# Shaping a minibinder for an ABM domain-containing protein

A glutamine sits on a helix of our target, an ABM domain-containing protein from Alphaproteobacteria, just where a helix and a strand of a 92-residue minibinder meet its surface. Around it lies a mixture of charged side chains, small polar ones and hydrophobic patches.

The target: MALVLPDLPPPATGEHTPYCIIAKHRAAPGQGEALVTRMLEDLEATRSETGCLQFHIHRDRSDPDLIVIYEVWRSVDAVKSHFSEAYVQRFVVDGGELEPGDMETQWLEMLSPYASGRDPR

The starting binder: MSKREEFEELYEEVKEFVEEVIREFGEEANLYFMPIPLRPEEAEERGGARFIVVFILPDNSTVEMTADEFREHREEVKRLLLRLLEEIKRAQ

Predicted starting complex, target first:
């Protein structure tokens, strides 16, 4: 598993909306549940970062080894701060056998105003 | 030394280094870092290195080197990062 940031696209000039990420994690065959279990260990720490607005872990409905994380960060600096956290780096070090390939990431510009959404209850 | 133990040592070492760079820069700087473990094929391409260190500058550019190169050239890396921070500041 590798977490690589050399292609972290900068926000556009004048951009002030949150920085959004769709991160696709492909578990080793049959390891999707184990990967999710490991990801959930860091969920509270991730959501507690001041720069984290949303962080949701999903399993693809057709592929149990494809785990997709939807992330909303206050800024690109919040993303850089997140990736610099020791616990994030430990996930990368710990997770090599669970996720042998590279993470596929979409780096997204939010074109609509941010809304925190309604309480799902 | 296990890869996890090597990570913990390297992480603290680079963290202290980045704090030192920011302190010497003398003002707020958005300078971040990642020690990244290399997969076996990547390590082979890098002379058996188990980690690289990536520094992320305020303009999102990066400077990277192996952990051994960082340790061997620590003062040169500090001078480079301070120069880059100053150049980015002046461009704003």
């Amino acid at each position: 598993m590798a977490l690589v940031l050399p292609d972290l696209p900068p926000p556009a000039t004048g951009e002030h909306t949150p920085y959004c990420i769709i991160a696709k994690h492909r578990a080793a065959p049959g390891q999707g549940e184990a990967l999710v279990t490991r990801m959930l260990e860091d969920l509270e720490a991730t959501r507690s970062e001041t720069g984290c607005l949303q962080f949701h872990i999903h399993r693809d409905r057709s592929d149990p080894d494809l785990i997709v994380i939807y992330e909303v960060w206050r800024s690109v600096d919040a993303v850089k701060s997140h990736f610099s956290e020791a616990y994030v780096q430990r996930f990368v070090v710990d997770g090599g056998e669970l996720e042998p390939g590279d993470m596929e990431t979409q780096w997204l510009e939010m074109l609509s105003p941010y809304a925190s959404g309604r309480d799902p209850r | 030394m296990s890869k996890r133990e090597e990570f913990e040592e390297l992480y603290e070492e680079v963290k202290e280094f980045v704090e030192e760079v920011i302190r010497e820069f003398g003002e707020e700087a958005n300078l971040y870092f990642m020690p990244i473990p290399l997969r076996p094929e990547e390590a082979e391409e890098r002379g058996g290195a188990r980690f690289i260190v990536v520094f992320i500058l305020p303009d999102n550019s990066t400077v990277e080197m192996t952990a051994d190169e960082f340790r061997e050239h620590r003062e040169e890396v500090k001078r480079l990062l301070l120069r880059l921070l100053e150049e980015i500041k002046r461009a704003q």

That glutamine is the target's Q89. The binder's first helix lies against it and the nearby R90, V93 and D94, while the binder's first strand runs past target residues K80, S84 and V92.

All structures and binding outcomes here are computed by a prediction model, not measured. Each round alters the best design so far, the incumbent, and is compared with it.

## Round 1: Y32->F + L57->M

In the mutant Y32->F + L57->M, predicted target binding is preserved. On the binder's first strand, phenylalanine rests against the target's K80, S81 and S84 just as tyrosine does, suggesting that the hydroxyl is dispensable. Position 57, on the second strand, only grazes K80 with either side chain. The starting design remains the incumbent.

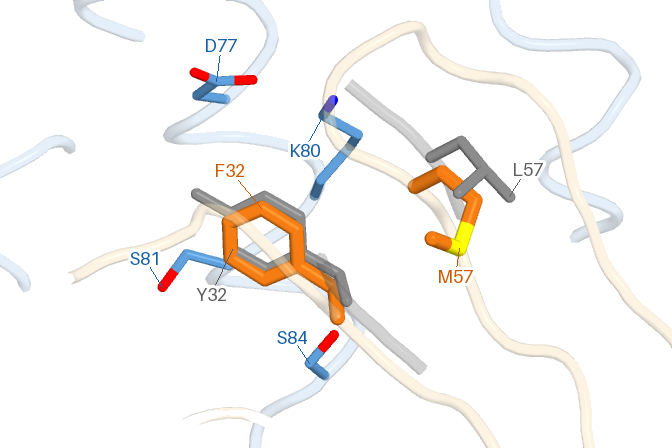
Y32->F + L57->M, with old side chains in gray, new ones in orange, and target residues D77, K80, S81 and S84 in blue. The close-ups each come from a single predicted structure, whose polar contacts are dashed; only those that persist from model to model count as bonds in the text.

## Round 2: F7->V + N60->G

F7->V + N60->G is a predicted loss for binding. On the first helix, F7 lies against the target's Q89, R90 and V93, of which the shorter valine reaches only V93. On the third strand, glycine gives up N60's hydrogen bond to target K80. Either loss could be responsible, and neither change is kept.

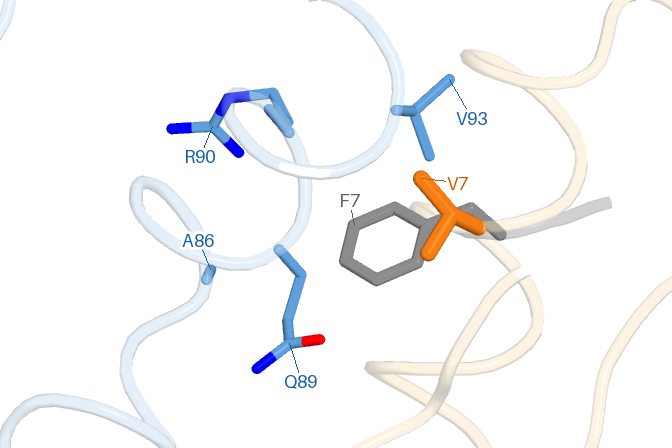
F7->V beside target residues A86, Q89, R90 and V93.

## Round 3: F7->L

A change is made to the binder: F7->L. The computed outcome for binding is about the same. Leucine keeps phenylalanine's contacts with the target's Q89, R90 and V93, so a sufficiently long hydrophobic side chain seems to serve without an aromatic ring. The incumbent stays as it is.

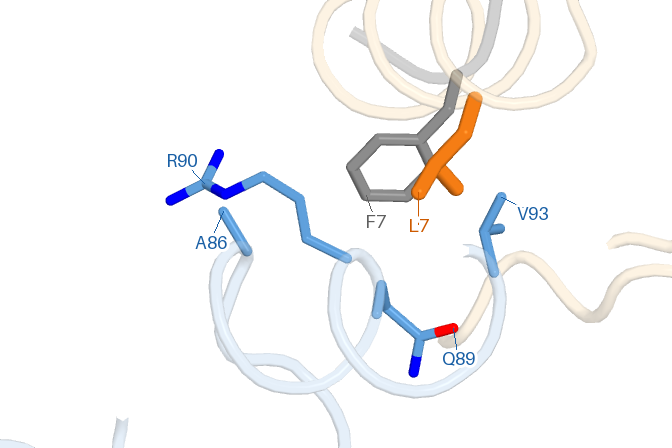
F7->L with the target's A86, Q89, R90 and V93.

## Round 4: N30->H + N60->D

The thing to know about N30->H + N60->D is that it weakens the modelled interaction with the target. In a binder loop, N30's hydrogen bond to target D77 gives way to simple packing by histidine. At position 60, the hydrogen bond to target K80 becomes a salt bridge, and elsewhere binder E8 stops packing against target R90. The cost cannot be assigned to either change, and both are dropped.

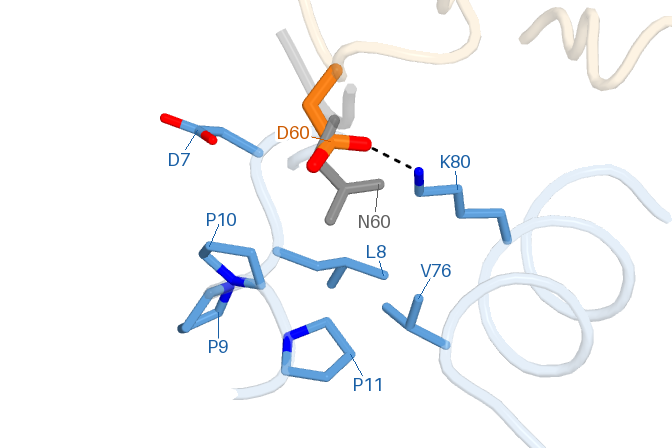
N60->D among target residues including L8, P10, V76 and K80.

## Round 5: I56->D

The mutant I56->D leaves predicted binding about level. On the second strand, isoleucine only brushes the target's L5 and K80, whereas aspartate meets K80 in a salt bridge. The price of stripping water from the charges may cancel their attraction. The incumbent keeps I56.

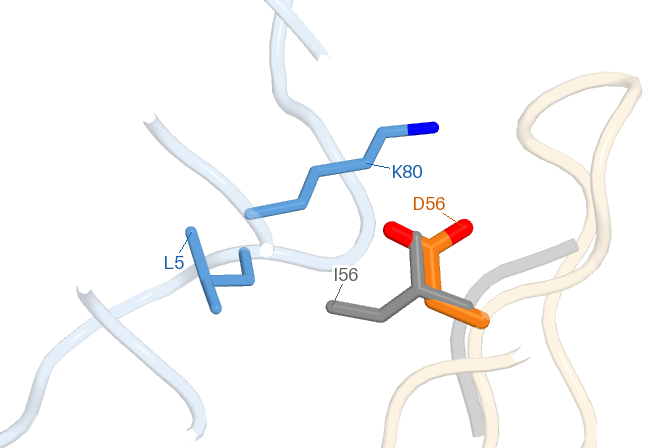
I56->D near the target's L5 and K80.

## Round 6: K3->M

K3->M is binding-neutral in the prediction. Lysine and methionine both make only glancing contact with target V93 from this spot on the first helix, probably too little for a greasier side chain to matter. The change is set aside.

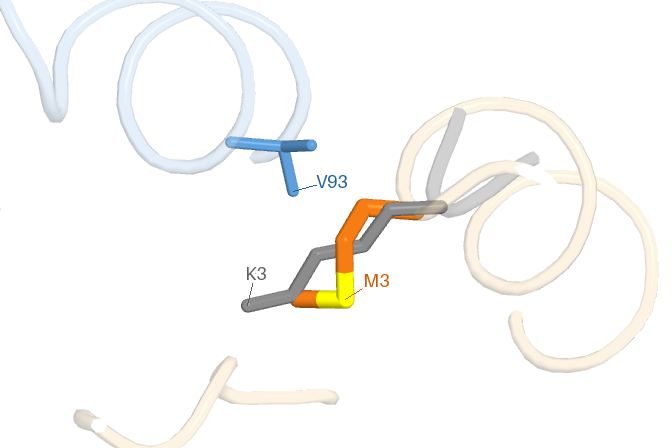
K3->M next to target V93.

## Round 7: F7->D

The binder receives the change F7->D, and the outcome is a steep decline in predicted binding. Phenylalanine packs against the target's Q89, R90 and V93, but with aspartate the binder cannot be placed reliably, so there are no new contacts to interpret. A short, charged group is plausibly a poor cover for valine and the hydrocarbon stems of its neighbors. The change is rejected.

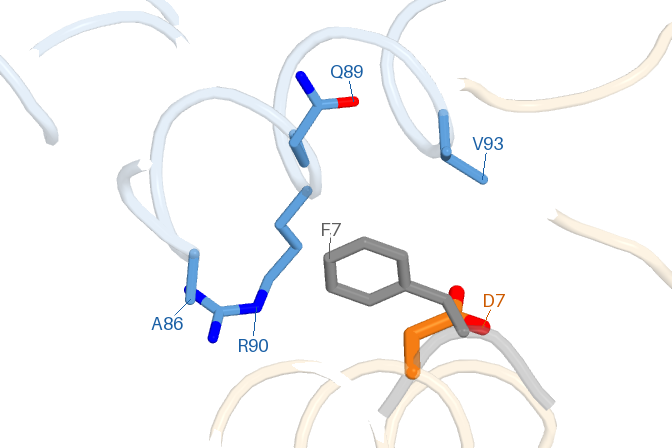
F7->D shown with target residues A86, Q89, R90 and V93.

## Round 8: Y11->W

The thing to know about Y11->W is that it is expected to weaken the interaction. From the first helix, Y11 hydrogen-bonds to the target backbone at S84 and A86 while leaning on E85 and A86. Tryptophan spreads across S84, E85, A86 and Q89 but loses the hydrogen bonds. A well-placed hydroxyl appears to be worth more than a larger ring, and Y11 stays.

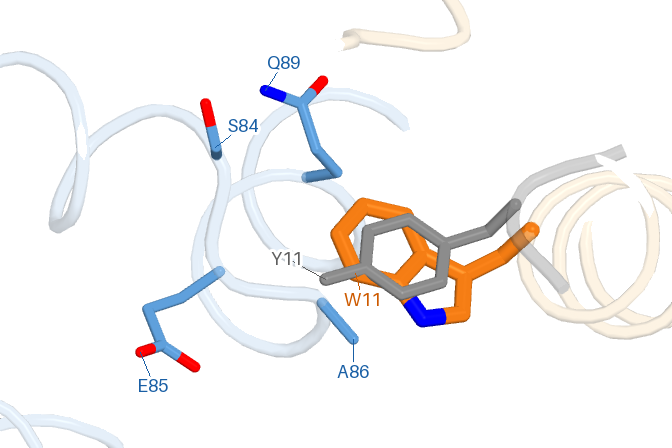
Y11->W against the target's S84, E85, A86 and Q89.

## Round 9: P35->I

In the mutant P35->I, predicted target binding is enhanced. Proline, on the first strand, simply rests against target Q89, while isoleucine hydrogen-bonds to it through its backbone. Binder F33 also gains a backbone hydrogen bond to Q89, and binder Y11 now packs against that glutamine.

Proline lacks a backbone NH and restricts the chain's shape, so removing it probably helps the strand engage Q89. This design becomes the incumbent.

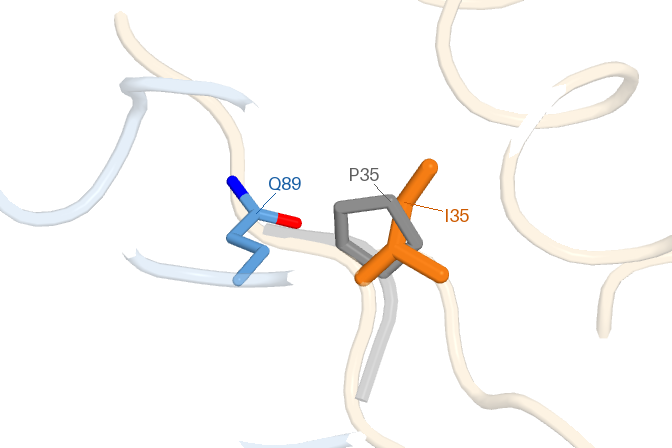
P35->I alongside target Q89.

## Round 10: Y32->N

Y32->N is a large loss for predicted binding. The tyrosine lies across the target's K80, S81 and S84, while asparagine hardly reaches the serines. Since phenylalanine is tolerated in round 1, the broad ring looks like the important feature. Y32 is retained.

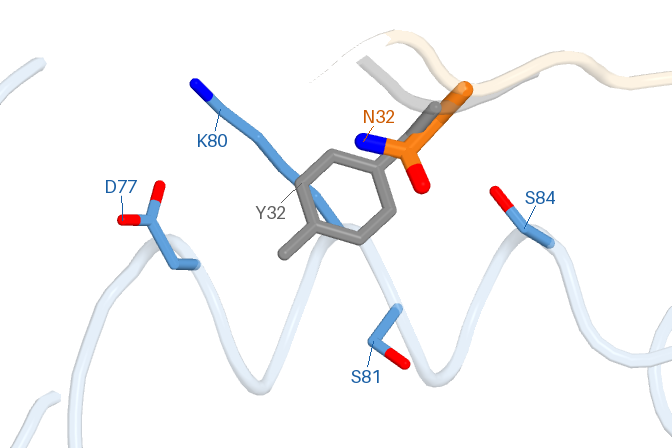
Y32->N facing target residues D77, K80, S81 and S84.

## Round 11: R4->D

A change is made to the first helix: R4->D. The outcome is a decline in computed binding. Arginine forms a salt bridge with target D94 and packs against target R90 despite their shared charge. Aspartate does neither and puts a negative charge near D94, a likely source of repulsion. Binder E8 also loses its packing against R90. The incumbent stands.

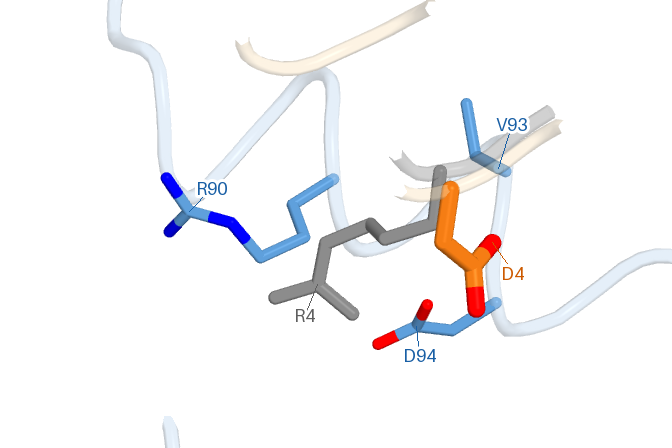
R4->D near the target's R90, V93 and D94.

## Round 12: F7->L + I56->L

The thing to know about F7->L + I56->L is that it strengthens the predicted interaction. Binder L7 keeps the contacts with target Q89, R90 and V93, while L56 reaches target F83 as well as the K80 that isoleucine touches in the incumbent. Binder F33, I36 and R39 gain packing against target S84, L3 and A2 respectively, though F33 loses its backbone bond to Q89.

F7->L alone is neutral in round 3, which hints at a role for L56, but that comparison uses an earlier design and I56->L is never tried alone. Both changes enter the incumbent.

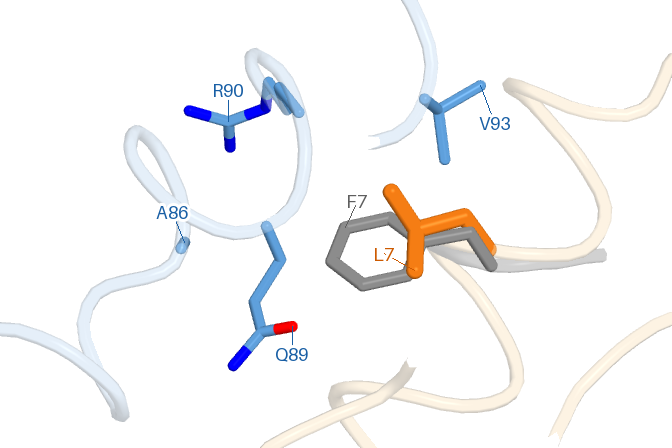
F7->L amid target residues A86, Q89, R90 and V93.

## Round 13: E8->I + E64->K

The mutant E8->I + E64->K shows diminished binding in the model. On the first helix, E8 packs against target R90 and forms a salt bridge with it, whereas isoleucine finds no lasting contact. Position 64, on the third strand, only skims the target's N-terminal loop before and after, and contacts shift around binder N60 and T62. The lost salt bridge is a plausible cause, though it is not isolated here. Neither change survives.

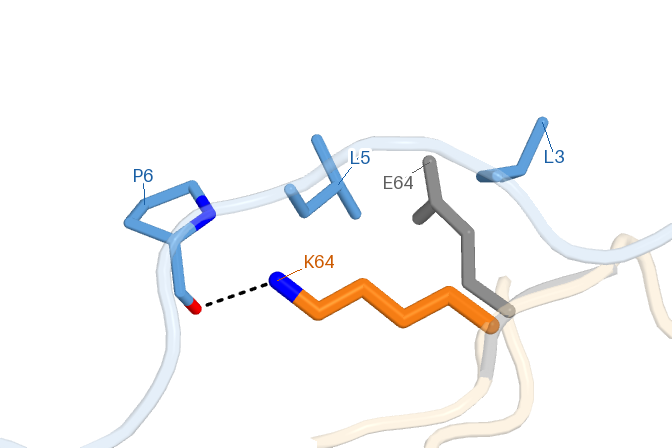
E64->K by the target's L3, L5 and P6.

## Round 14: L7->Y

L7->Y is a loss for predicted binding. Tyrosine keeps leucine's packing against target Q89, R90 and V93, and adds hydrogen bonds to Q89 and the backbone of A86. However, binder Y11, F33 and R39 lose packing against target E85, S84 and A2 respectively. Phenylalanine fits here in earlier designs, so accommodating the hydroxyl may be what unsettles the interface. L7 stays.

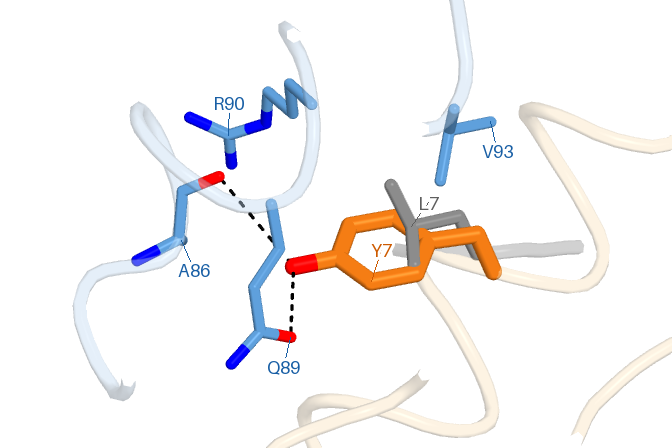
L7->Y with target residues A86, Q89, R90 and V93.

## Round 15: P37->L

The first strand takes the change P37->L, and the predicted outcome for binding is a decline. Proline nestles against the target's V92 and V93, but leucine holds only V93. Binder E8 also loses packing against target R90, and binder N60 loses a hydrogen bond to the backbone of target L8. The compact ring seems to suit this patch, and it is kept.

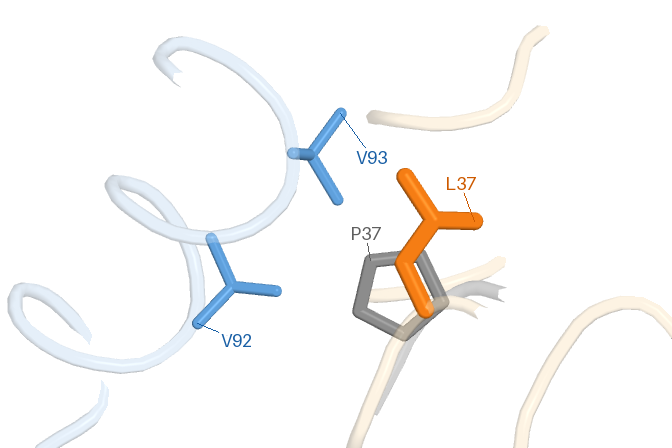
P37->L beside the target's V92 and V93.

## Round 16: N60->M

The thing to know about N60->M is that it weakens the computed interaction. Asparagine touches target P10 and hydrogen-bonds to K80 and the backbone of L8. Methionine offers only packing, against L8, P10 and V76, while binder I36 and L56 slip away from target L3 and F83. Hydrophobic contact apparently cannot replace the amide's bonds, so N60 remains.

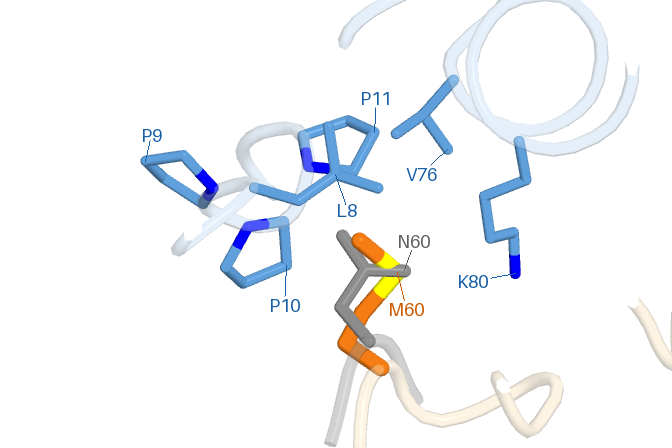
N60->M among target residues including L8, P10, V76 and K80.

## Round 17: I35->N

In the mutant I35->N, modelled target binding is enhanced. Asparagine keeps isoleucine's backbone hydrogen bond to target Q89 and also bonds to it through its side chain. Amides can both donate and accept hydrogen bonds, which likely makes these residues good partners.

Binder F33 regains its backbone bond to Q89, and binder T62 bonds to target D7. Binder N60 gains contact with target V76 while losing its bond to the target's L8 backbone. This is the new incumbent.

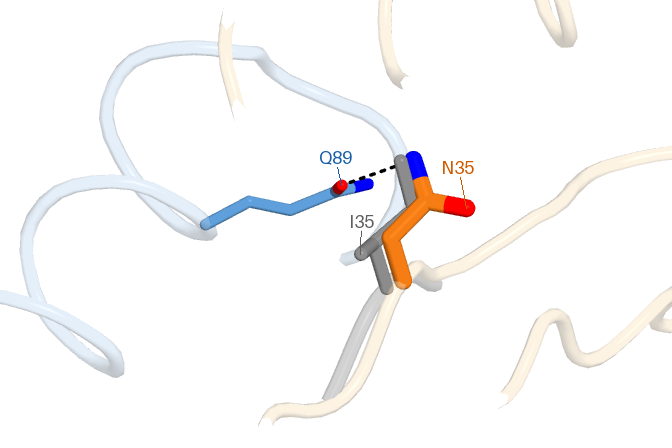
I35->N alongside target Q89.

## Round 18: N30->Y

N30->Y is predicted to be binding-neutral. The loop asparagine touches and hydrogen-bonds to target D77, while tyrosine makes no consistent contact, and binder K3 loses its packing against target V93. These contacts seem to contribute little. The incumbent is unchanged.

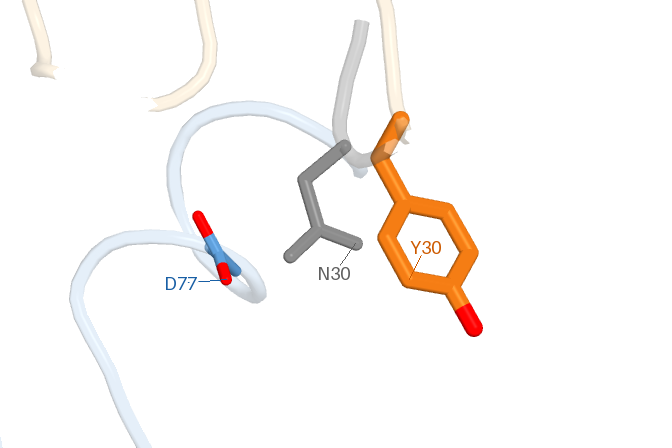
N30->Y near target D77.

## Round 19: R4->Y + R39->L

Two changes are made to the binder: R4->Y + R39->L. The expected outcome for binding is a decline. Tyrosine packs against target R90, V93 and D94, but replaces the D94 salt bridge with a hydrogen bond. In a binder loop, L39 still touches target A2 but gives up the salt bridge to target D102. Binder K3 also loses contact with target V93. Either missing charge pair could matter, and both changes are discarded.

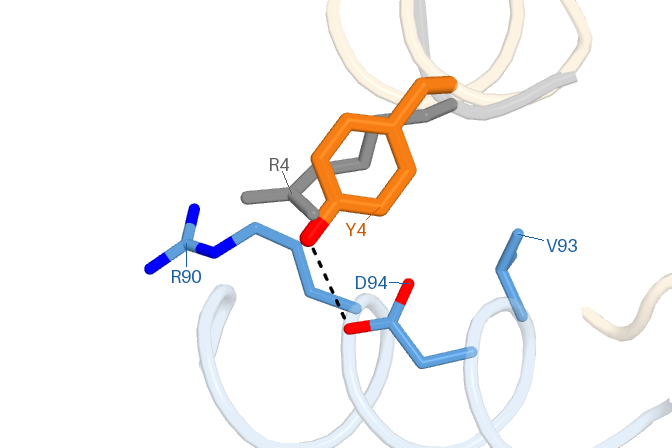
R4->Y against the target's R90, V93 and D94.

## What this target wants

The best design comes from round 17. It differs from the start by F7->L + P35->N + I56->L, with position 35 arriving by way of isoleucine. Its predicted binding is far better than the starting design's, and its interface is modelled with confidence.

The final binder: MSKREELEELYEEVKEFVEEVIREFGEEANLYFMNIPLRPEEAEERGGARFIVVFLLPDNSTVEMTADEFREHREEVKRLLLRLLEEIKRAQ

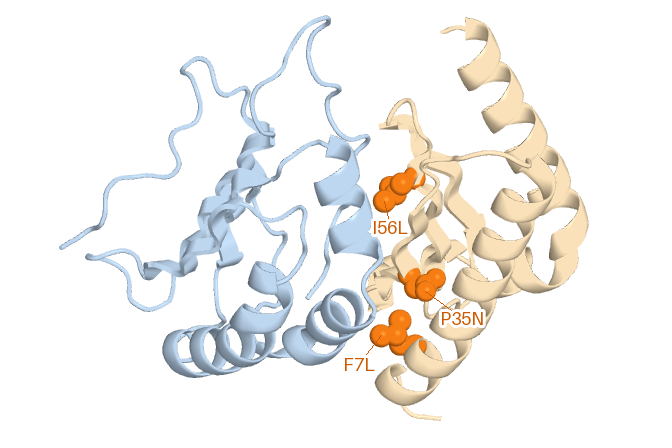
The whole final complex, with the target in pale blue, the binder in pale orange and the side chains that differ from the start as orange spheres.

The predictions favor a binder that surrounds target Q89 with hydrogen bonds, from the backbone at positions 33 and 35 and from an asparagine side chain at 35. On the same strand, they favor an aromatic ring at 32 over the target's K80, S81 and S84, and proline at 37 against V92 and V93.

On the binder's first helix, they favor leucine or phenylalanine at 7, tyrosine at 11 to bond with the target backbone, and arginine at 4 opposite target D94. Elsewhere, asparagine at 60 supplies a hydrogen bond to target K80. Leucine at 56, glutamate at 8 and arginine at 39 also look useful, though their support comes from paired changes.

The predictions disfavor aspartate at binder position 7 and asparagine at 32 most strongly. They also count against proline at 35, leucine at 37, a negative charge at 4, and trading the hydrogen bonds at 11 or 60 for bulk. Even added bonds can come at a predicted cost, as tyrosine at 7 shows, so each change is best judged across the whole interface.